The target was a VRR-NUC domain-containing protein: MSWATLETSLNAPPRFFVQPPDGRKDWTEEARQIAFFSALTRFGRGVVAYHPKNEGNHNYARAKRNGVRAGVFDIRVDAERPLSAVIELKGYTKAGRAGALSQAQIDYGNAMLDLGWLTACFFDPYDALDWLRGNGFPIALFARAA

The starting antibody Fv, with its heavy chain (HC) and light chain (LC) each numbered sequentially, was: VH: QVQLQQSGAELVKPGASVKLSCKASGYTFTFYNIYWVKQRPGQGLEWIGEIDPEDGLTNFNEKFKSKATLTVDKSSSTAYMQLSSLTSEDSAVYYCTRNRLFKYWGQGTLVTVSA VL: DIQMTQSPASLSVSVGETVTITCRASENTAKVIAWYQQKQGKSPQLLVYAAMNLADGVPSRFSGSGSGTQYSLKINSLQSEDFGSYYCQHLNQLHLTFGGGTKLEIK

Structure prediction before any mutation:
Amino acid sequence: MSWATLETSLNAPPRFFVQPPDGRKDWTEEARQIAFFSALTRFGRGVVAYHPKNEGNHNYARAKRNGVRAGVFDIRVDAERPLSAVIELKGYTKAGRAGALSQAQIDYGNAMLDLGWLTACFFDPYDALDWLRGNGFPIALFARAA
Amino acid sequence: QVQLQQSGAELVKPGASVKLSCKASGYTFTFYNIYWVKQRPGQGLEWIGEIDPEDGLTNFNEKFKSKATLTVDKSSSTAYMQLSSLTSEDSAVYYCTRNRLFKYWGQGTLVTVSA
Amino acid sequence: DIQMTQSPASLSVSVGETVTITCRASENTAKVIAWYQQKQGKSPQLLVYAAMNLADGVPSRFSGSGSGTQYSLKINSLQSEDFGSYYCQHLNQLHLTFGGGTKLEIK
Repeated sequence: MSWATLETSLNAPPRFFVQPPDGRKDWTEEARQIAFFSALTRFGRGVVAYHPKNEGNHNYARAKRNGVRAGVFDIRVDAERPLSAVIELKGYTKAGRAGALSQAQIDYGNAMLDLGWLTACFFDPYDALDWLRGNGFPIALFARAA
Repeated sequence: QVQLQQSGAELVKPGASVKLSCKASGYTFTFYNIYWVKQRPGQGLEWIGEIDPEDGLTNFNEKFKSKATLTVDKSSSTAYMQLSSLTSEDSAVYYCTRNRLFKYWGQGTLVTVSA
Repeated sequence: DIQMTQSPASLSVSVGETVTITCRASENTAKVIAWYQQKQGKSPQLLVYAAMNLADGVPSRFSGSGSGTQYSLKINSLQSEDFGSYYCQHLNQLHLTFGGGTKLEIK
């Protein structure tokens, strides 16, 4: 095993599902998150979902001491055991660039996958809901918003 | 504890209809869809359809859309499947299950279609 | 509709052997794959969900793997209680499809 092979493994690619960009440049990441939580509120049953607060505020060292971690995914969903998931939603910037996973996000997602959490990255919030439903989360069948 | 208790075996003639039941207990009945699965003797599993007990909304495998009718009775926490125009192809064990992770299964109902 | 092609259809093996069962989907499943075991005369039992997660109480000799369109269930060091039939399953928003099944017989 070469040194280069060991160094390459330190920047591991995502081992969880990553949806390709969907080309809908009019949808920001925030708008996609709002759509996801709105639909989950309407169609979810026996699920608890939230956006973990991980935004630092004024002092990096203080934020780190308070348990703020780089790369935490935008969405956490829990249902009847063993159903727990973390989902990163991506959108487009005002300049029209598709969001991408940072290495911190890849490392977080791979770690959560290794801990047995359902883990994925989506652009389309309704595809994320379908993914949860397919994995057994109690989510009613829904029609997609236009 | 979650239980799905199915009705007893049926011996029916070709052309008749039969109505199978699946009584749920141990959880909030309206939170989880009920799914129906067919298994012919010595053969694999086929999904028939699902019903949302809250509003009665159904979703079917196209193969079974004209064969099966799914209903629920919220007051008794019971799901029903009616099979119509029975043929020998309908002789099978029929299971009900709860939600898409099929952790909880009924014990199955044998339907035998015989002249 | 997604088609699920499961292989082999049957397998005769001895206790202690390692078995691999495969399931191929007609399109990408985003790892929404479950595996079930069915013993003679019993209802199916969940083994694996989300392609690689073991259900509670499933022995560690079972493992699931795969991505995209190709998935596998592996049984290391087969035990006598492992005989029966095995099914893969995929779900999308509207449809649920089982593989054709694999009958595992202990030689």

All structures and changes in binding described here were predictions, not measurements.

## Round 1: LC position 53

Substituting N to H at LC position 53, in CDR-L2, left predicted binding essentially unchanged. The asparagine had hydrogen-bonded to the backbone of target G116, whereas the histidine rested against that residue without the bond. One modest contact seemed to have replaced another of similar value, and the starting design remained the parent sequence.

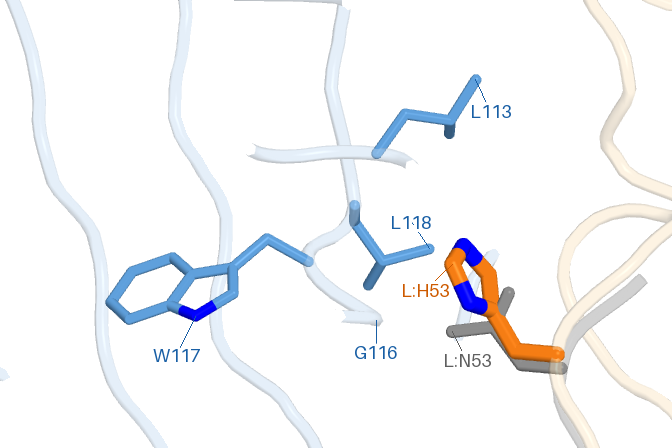
N to H at LC position 53, with the old side chain in gray, the new one in orange, and target L113, G116, W117 and L118 in blue. Each close-up shows one of several predicted models, with close polar atoms joined by dashes; the discussion ignores those that don't recur across predictions.

## Round 2: LC position 91

With L to N at LC position 91, in CDR-L3, predicted affinity was far higher. The leucine had simply lain against target G134. The asparagine kept that contact and added a hydrogen bond to the G134 backbone.

Glycine leaves its backbone relatively accessible, so a polar amide probably suited this spot better than a similarly sized hydrocarbon that could not hydrogen-bond. The substitution became part of the parent sequence.

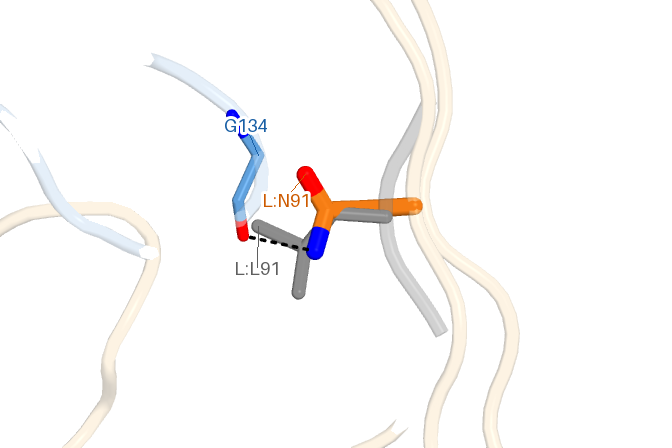
L to N at LC position 91, beside target G134.

## Round 3: HC position 100

R to G at HC position 100, in CDR-H3, came out ahead in the prediction. The arginine had pressed against target R133 and G134, placing its positive charge close to that of R133. The glycine instead formed a backbone-to-backbone hydrogen bond with target G136.

Other contacts shifted too. HC L101 settled against target P82 and L83, and HC K103 bonded to the backbone of target R81. Meanwhile, HC N99 and LC N91 lost their hydrogen bonds to the backbones of target G136 and G134, respectively, and LC Q93 stopped leaning on target D130. Relief of charge repulsion and a more adaptable loop plausibly outweighed those losses. The glycine was carried forward.

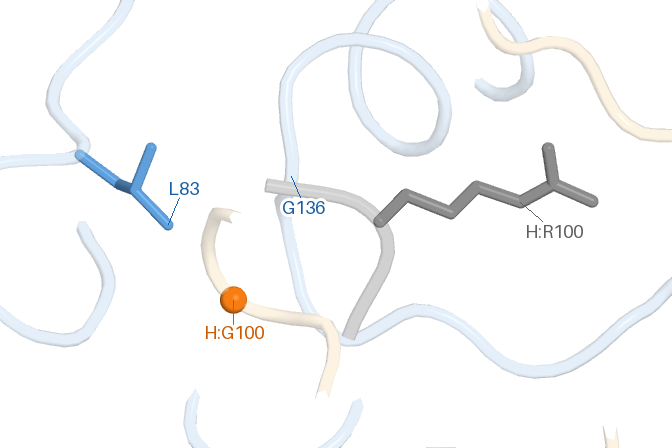
R to G at HC position 100, with the old binder laid onto the new pose near target L83 and G136.

## Round 4: HC positions 57 and 98

Two substitutions came together, L to Y at HC position 57 in CDR-H2 and R to W at HC position 98 in CDR-H3, and the pair was about level with the parent sequence by the score. The tyrosine kept the leucine's contact with target L141 and also reached R144. The tryptophan found no stable partner, whereas the arginine had formed a salt bridge with target E80.

LC Q93 gained contacts with target D130, but HC Y32, G100 and K103 lost hydrogen bonds to the target. Gains and losses may have cancelled, although neither substitution was tested alone. Neither was kept.

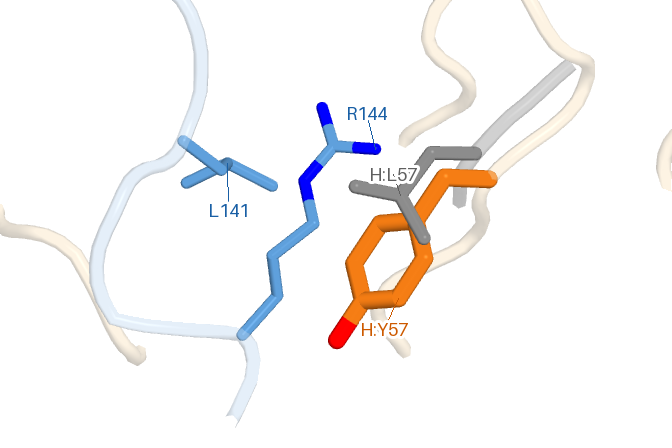
L to Y at HC position 57, with target L141 and R144.

## Round 5: HC position 52

D to S at HC position 52, in CDR-H2, was predicted to diminish binding sharply. The aspartate had made a salt bridge with target R45, while the neutral serine bonded to the backbone of target L141. HC T30 and E54 also lost their hold on R45, and LC Q93 no longer lay against target L141.

The aspartate thus appeared to position R45 for the neighboring binder residues, a job the new hydrogen bond could not replace. The parent sequence kept HC D52.

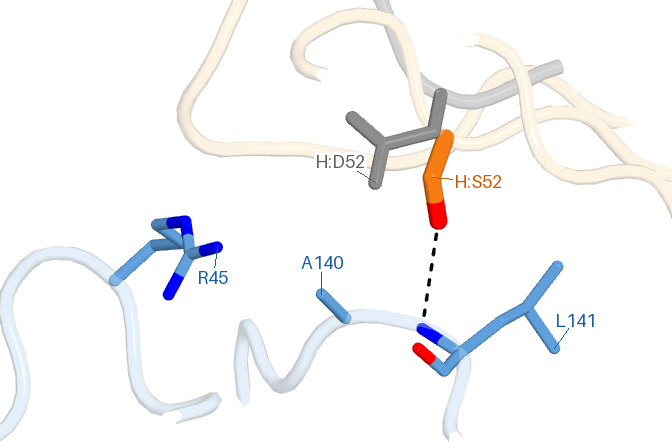
D to S at HC position 52, with target R45, A140 and L141.

## Round 6: LC position 32

The variant with V to Y at LC position 32, in CDR-L1, was far inferior by the score. The valine had nestled against target W131, G134 and N135. The tyrosine retained W131 and G134 and hydrogen-bonded to target D130, but gave up N135. Elsewhere, HC L101 gained a backbone hydrogen bond with target G136, and HC T30 lost its bond to target R45.

A compact side chain probably fitted this helical surface better than a long aromatic one, even when the latter brought new hydrogen bonds. The valine stayed.

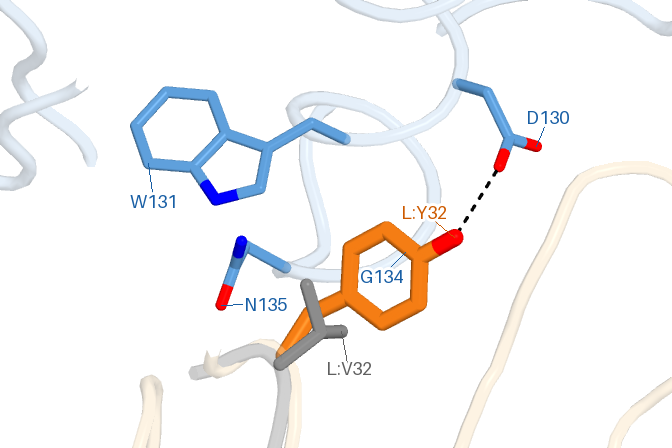
V to Y at LC position 32, with target D130, W131, G134 and N135.

## Round 7: LC position 49

Predicted affinity was much lower after Y to G at LC position 49, a framework site next to CDR-L2. The tyrosine had covered target P82 and L118, and the glycine made no lasting contact. LC A51 picked up target G116, W117 and L118, but contacts were lost between LC M52 and target L113, LC V32 and target G134, and HC E54 and target R45.

The ring likely both buried a hydrophobic patch and helped seat the Fv, which would explain why its removal was felt so widely. The substitution was dropped.

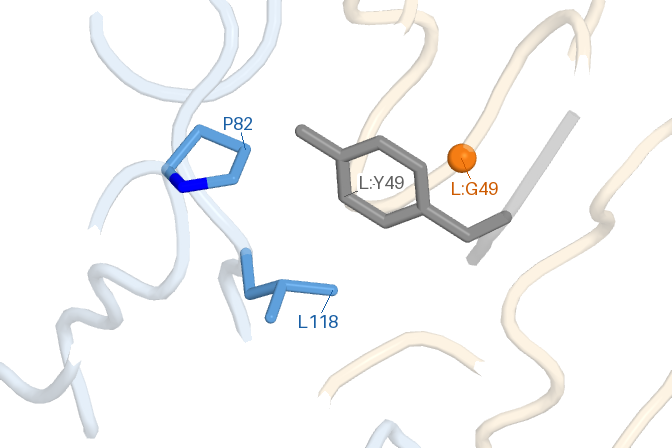
Y to G at LC position 49, with target P82 and L118.

## Round 8: LC position 91

N to K at LC position 91 made little difference to predicted binding. In the parent sequence, the asparagine now touched target G134 without a hydrogen bond. The lysine preserved that contact and bonded to the backbone of target R133, but also brought a positive charge near that arginine. HC Y32 lost its bond to target E80, and LC Q93 its contact with target L141.

Together with round 2, this suggested that polar character mattered more here than asparagine specifically. LC N91 was retained.

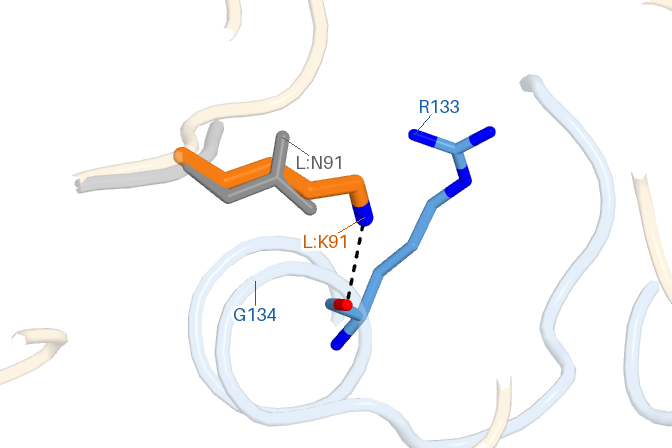
N to K at LC position 91, with target R133 and G134.

## Round 9: LC positions 53 and 93

N to F at LC position 53, in CDR-L2, combined with Q to G at LC position 93, in CDR-L3, was predicted to boost binding. The phenylalanine exchanged the asparagine's hydrogen bond to target G116 for broad contact across L113, G116, W117 and L118. The glutamine had hydrogen-bonded with target D130 and F142 and touched L141 and F142, whereas the glycine made a backbone hydrogen bond to target R133.

Phenylalanine may have covered the largely hydrophobic patch better than the more polar histidine of round 1, and glycine may have let its loop settle more easily. Their contributions could not be separated, and both entered the parent sequence.

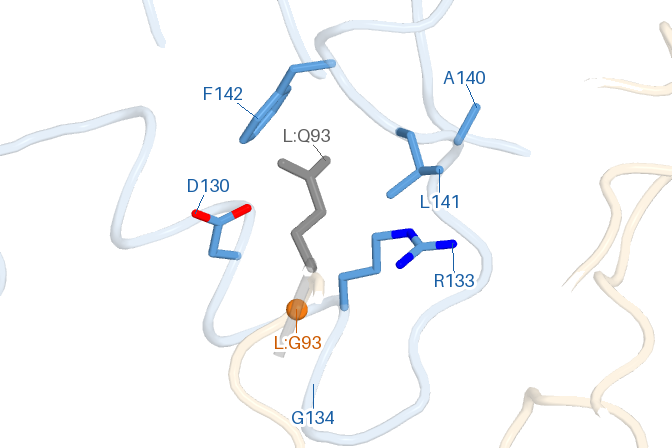
Q to G at LC position 93, with target D130, R133, G134, A140, L141 and F142.

## Round 10: LC position 32

V to Y at LC position 32, repeated on the updated parent sequence, came out far behind in the prediction. This time the tyrosine kept target G134 and N135 but lost the valine's contact with W131. LC Y49 also parted from target L118, and LC F53 from target L113.

In both backgrounds, tyrosine reproduced only part of the valine's fit, strengthening the inference that it was too bulky here. It was again discarded.

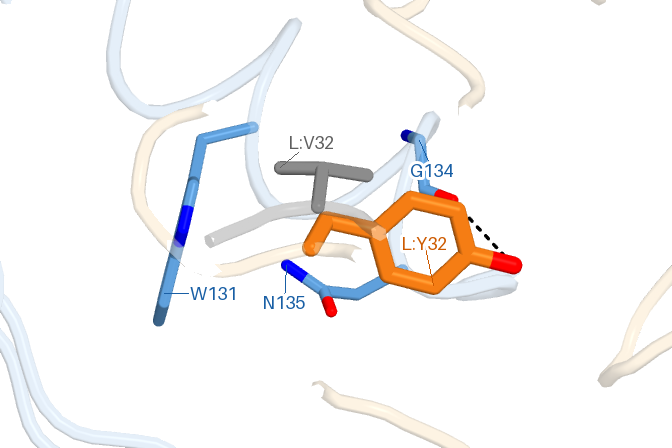
V to Y at LC position 32, with target W131, G134 and N135.

## Round 11: LC position 94

After L to Y at LC position 94, in CDR-L3, predicted affinity was about the same. The leucine had only grazed target L141, and the tyrosine lay against target D130 instead. Neither contact seemed to contribute much, and the leucine remained.

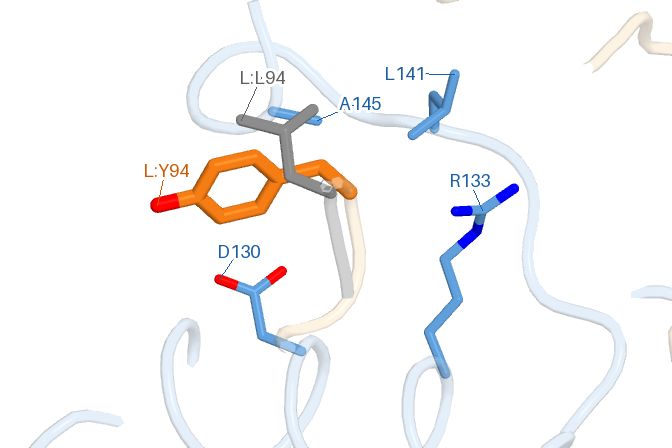
L to Y at LC position 94, with target D130, R133, L141 and A145.

## Round 12: HC position 101

L to A at HC position 101, in CDR-H3, finished roughly even in the prediction. The leucine had touched target P82 and L83, while the alanine reached only L83, and HC N99 gained a contact with target G136. The full leucine side chain appeared dispensable, perhaps because the loop compensated. The parent sequence stayed as it was.

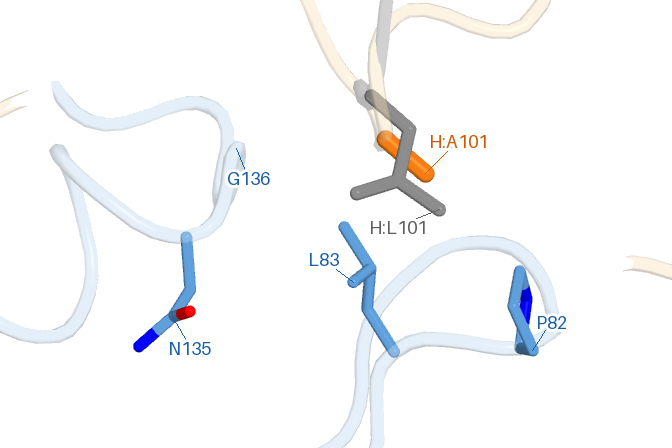
L to A at HC position 101, with target P82, L83, N135 and G136.

## Round 13: LC position 31

Predicted binding was effectively unchanged by K to L at LC position 31, in CDR-L1. Both side chains leaned on target F16, but only the lysine bonded to the backbone of target R15. That bond was apparently worth little, or the more hydrophobic leucine made up for it. The substitution was not carried forward.

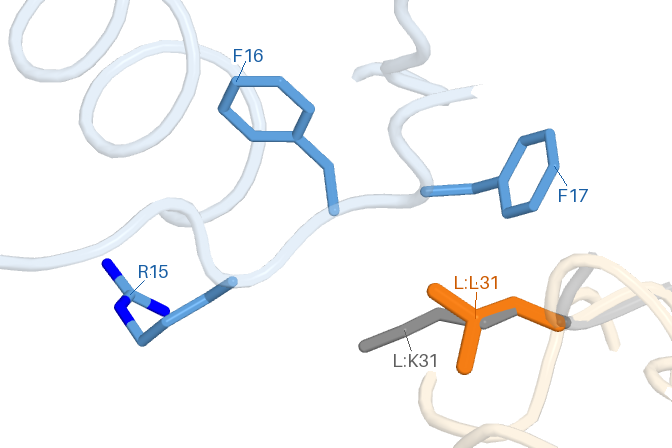
K to L at LC position 31, with target R15, F16 and F17.

## Round 14: HC position 31

F to Y at HC position 31, in CDR-H1, was comparable to the parent sequence by the score. Either ring sat against target R45 and G46, and the added hydroxyl found no new partner, which probably explained the similar outcome. The phenylalanine was kept.

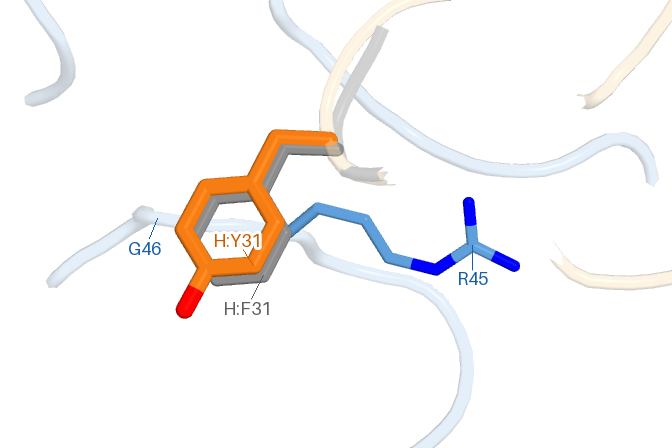
F to Y at HC position 31, with target R45 and G46.

## Round 15: HC position 104

Y to G at HC position 104, in CDR-H3, was predicted to have no appreciable effect on binding. Neither residue made a persistent contact with the target. Unlike LC Y49, this tyrosine seemed to carry none of the interface, and the parent sequence was left alone.

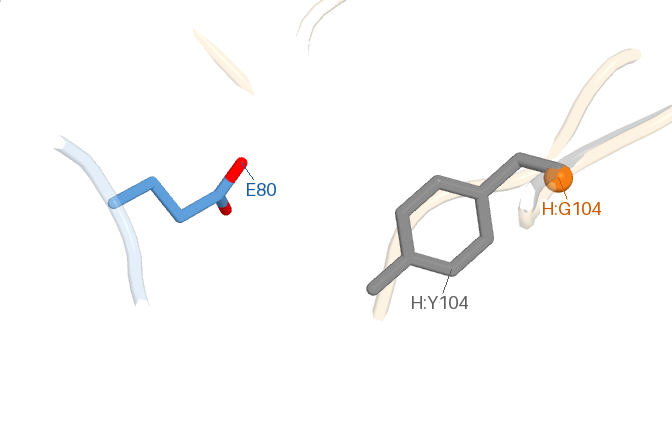
Y to G at HC position 104, with target E80.

## The resulting design

The best design was the one from round 9, which came out far ahead of the start in the prediction and had a confidently modelled interface. It carried R to G at HC position 100, N to F at LC position 53, L to N at LC position 91 and Q to G at LC position 93.

Its sequence was: VH: QVQLQQSGAELVKPGASVKLSCKASGYTFTFYNIYWVKQRPGQGLEWIGEIDPEDGLTNFNEKFKSKATLTVDKSSSTAYMQLSSLTSEDSAVYYCTRNGLFKYWGQGTLVTVSA VL: DIQMTQSPASLSVSVGETVTITCRASENTAKVIAWYQQKQGKSPQLLVYAAMFLADGVPSRFSGSGSGTQYSLKINSLQSEDFGSYYCQHNNGLHLTFGGGTKLEIK

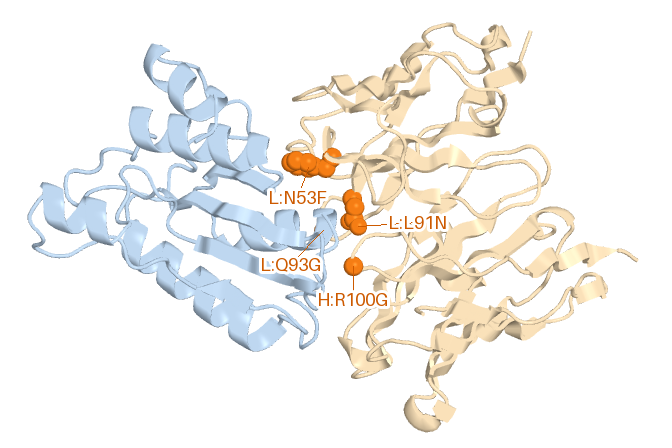
The whole final complex, with the target in pale blue, the binder in pale orange and the side chains that differ from the start as orange spheres.

The predictions favored keeping an acidic residue at HC 52 for target R45, a compact hydrophobic one at LC 32 for target W131, G134 and N135, and an aromatic ring at LC 49 over target P82 and L118. They preferred a polar side chain to leucine at LC 91, beside target G134, and glycine to arginine at HC 100, where the backbone could meet target G136. Phenylalanine at LC 53 and glycine at LC 93 were favored as a pair.

HC positions 31, 101 and 104 and LC positions 31 and 94 tolerated the substitutions tried without predicted benefit. The changes to avoid, by these predictions, were removing the charge at HC 52, stripping the ring from LC 49, crowding LC 32 with tyrosine, and placing an arginine at HC 100 next to target R133.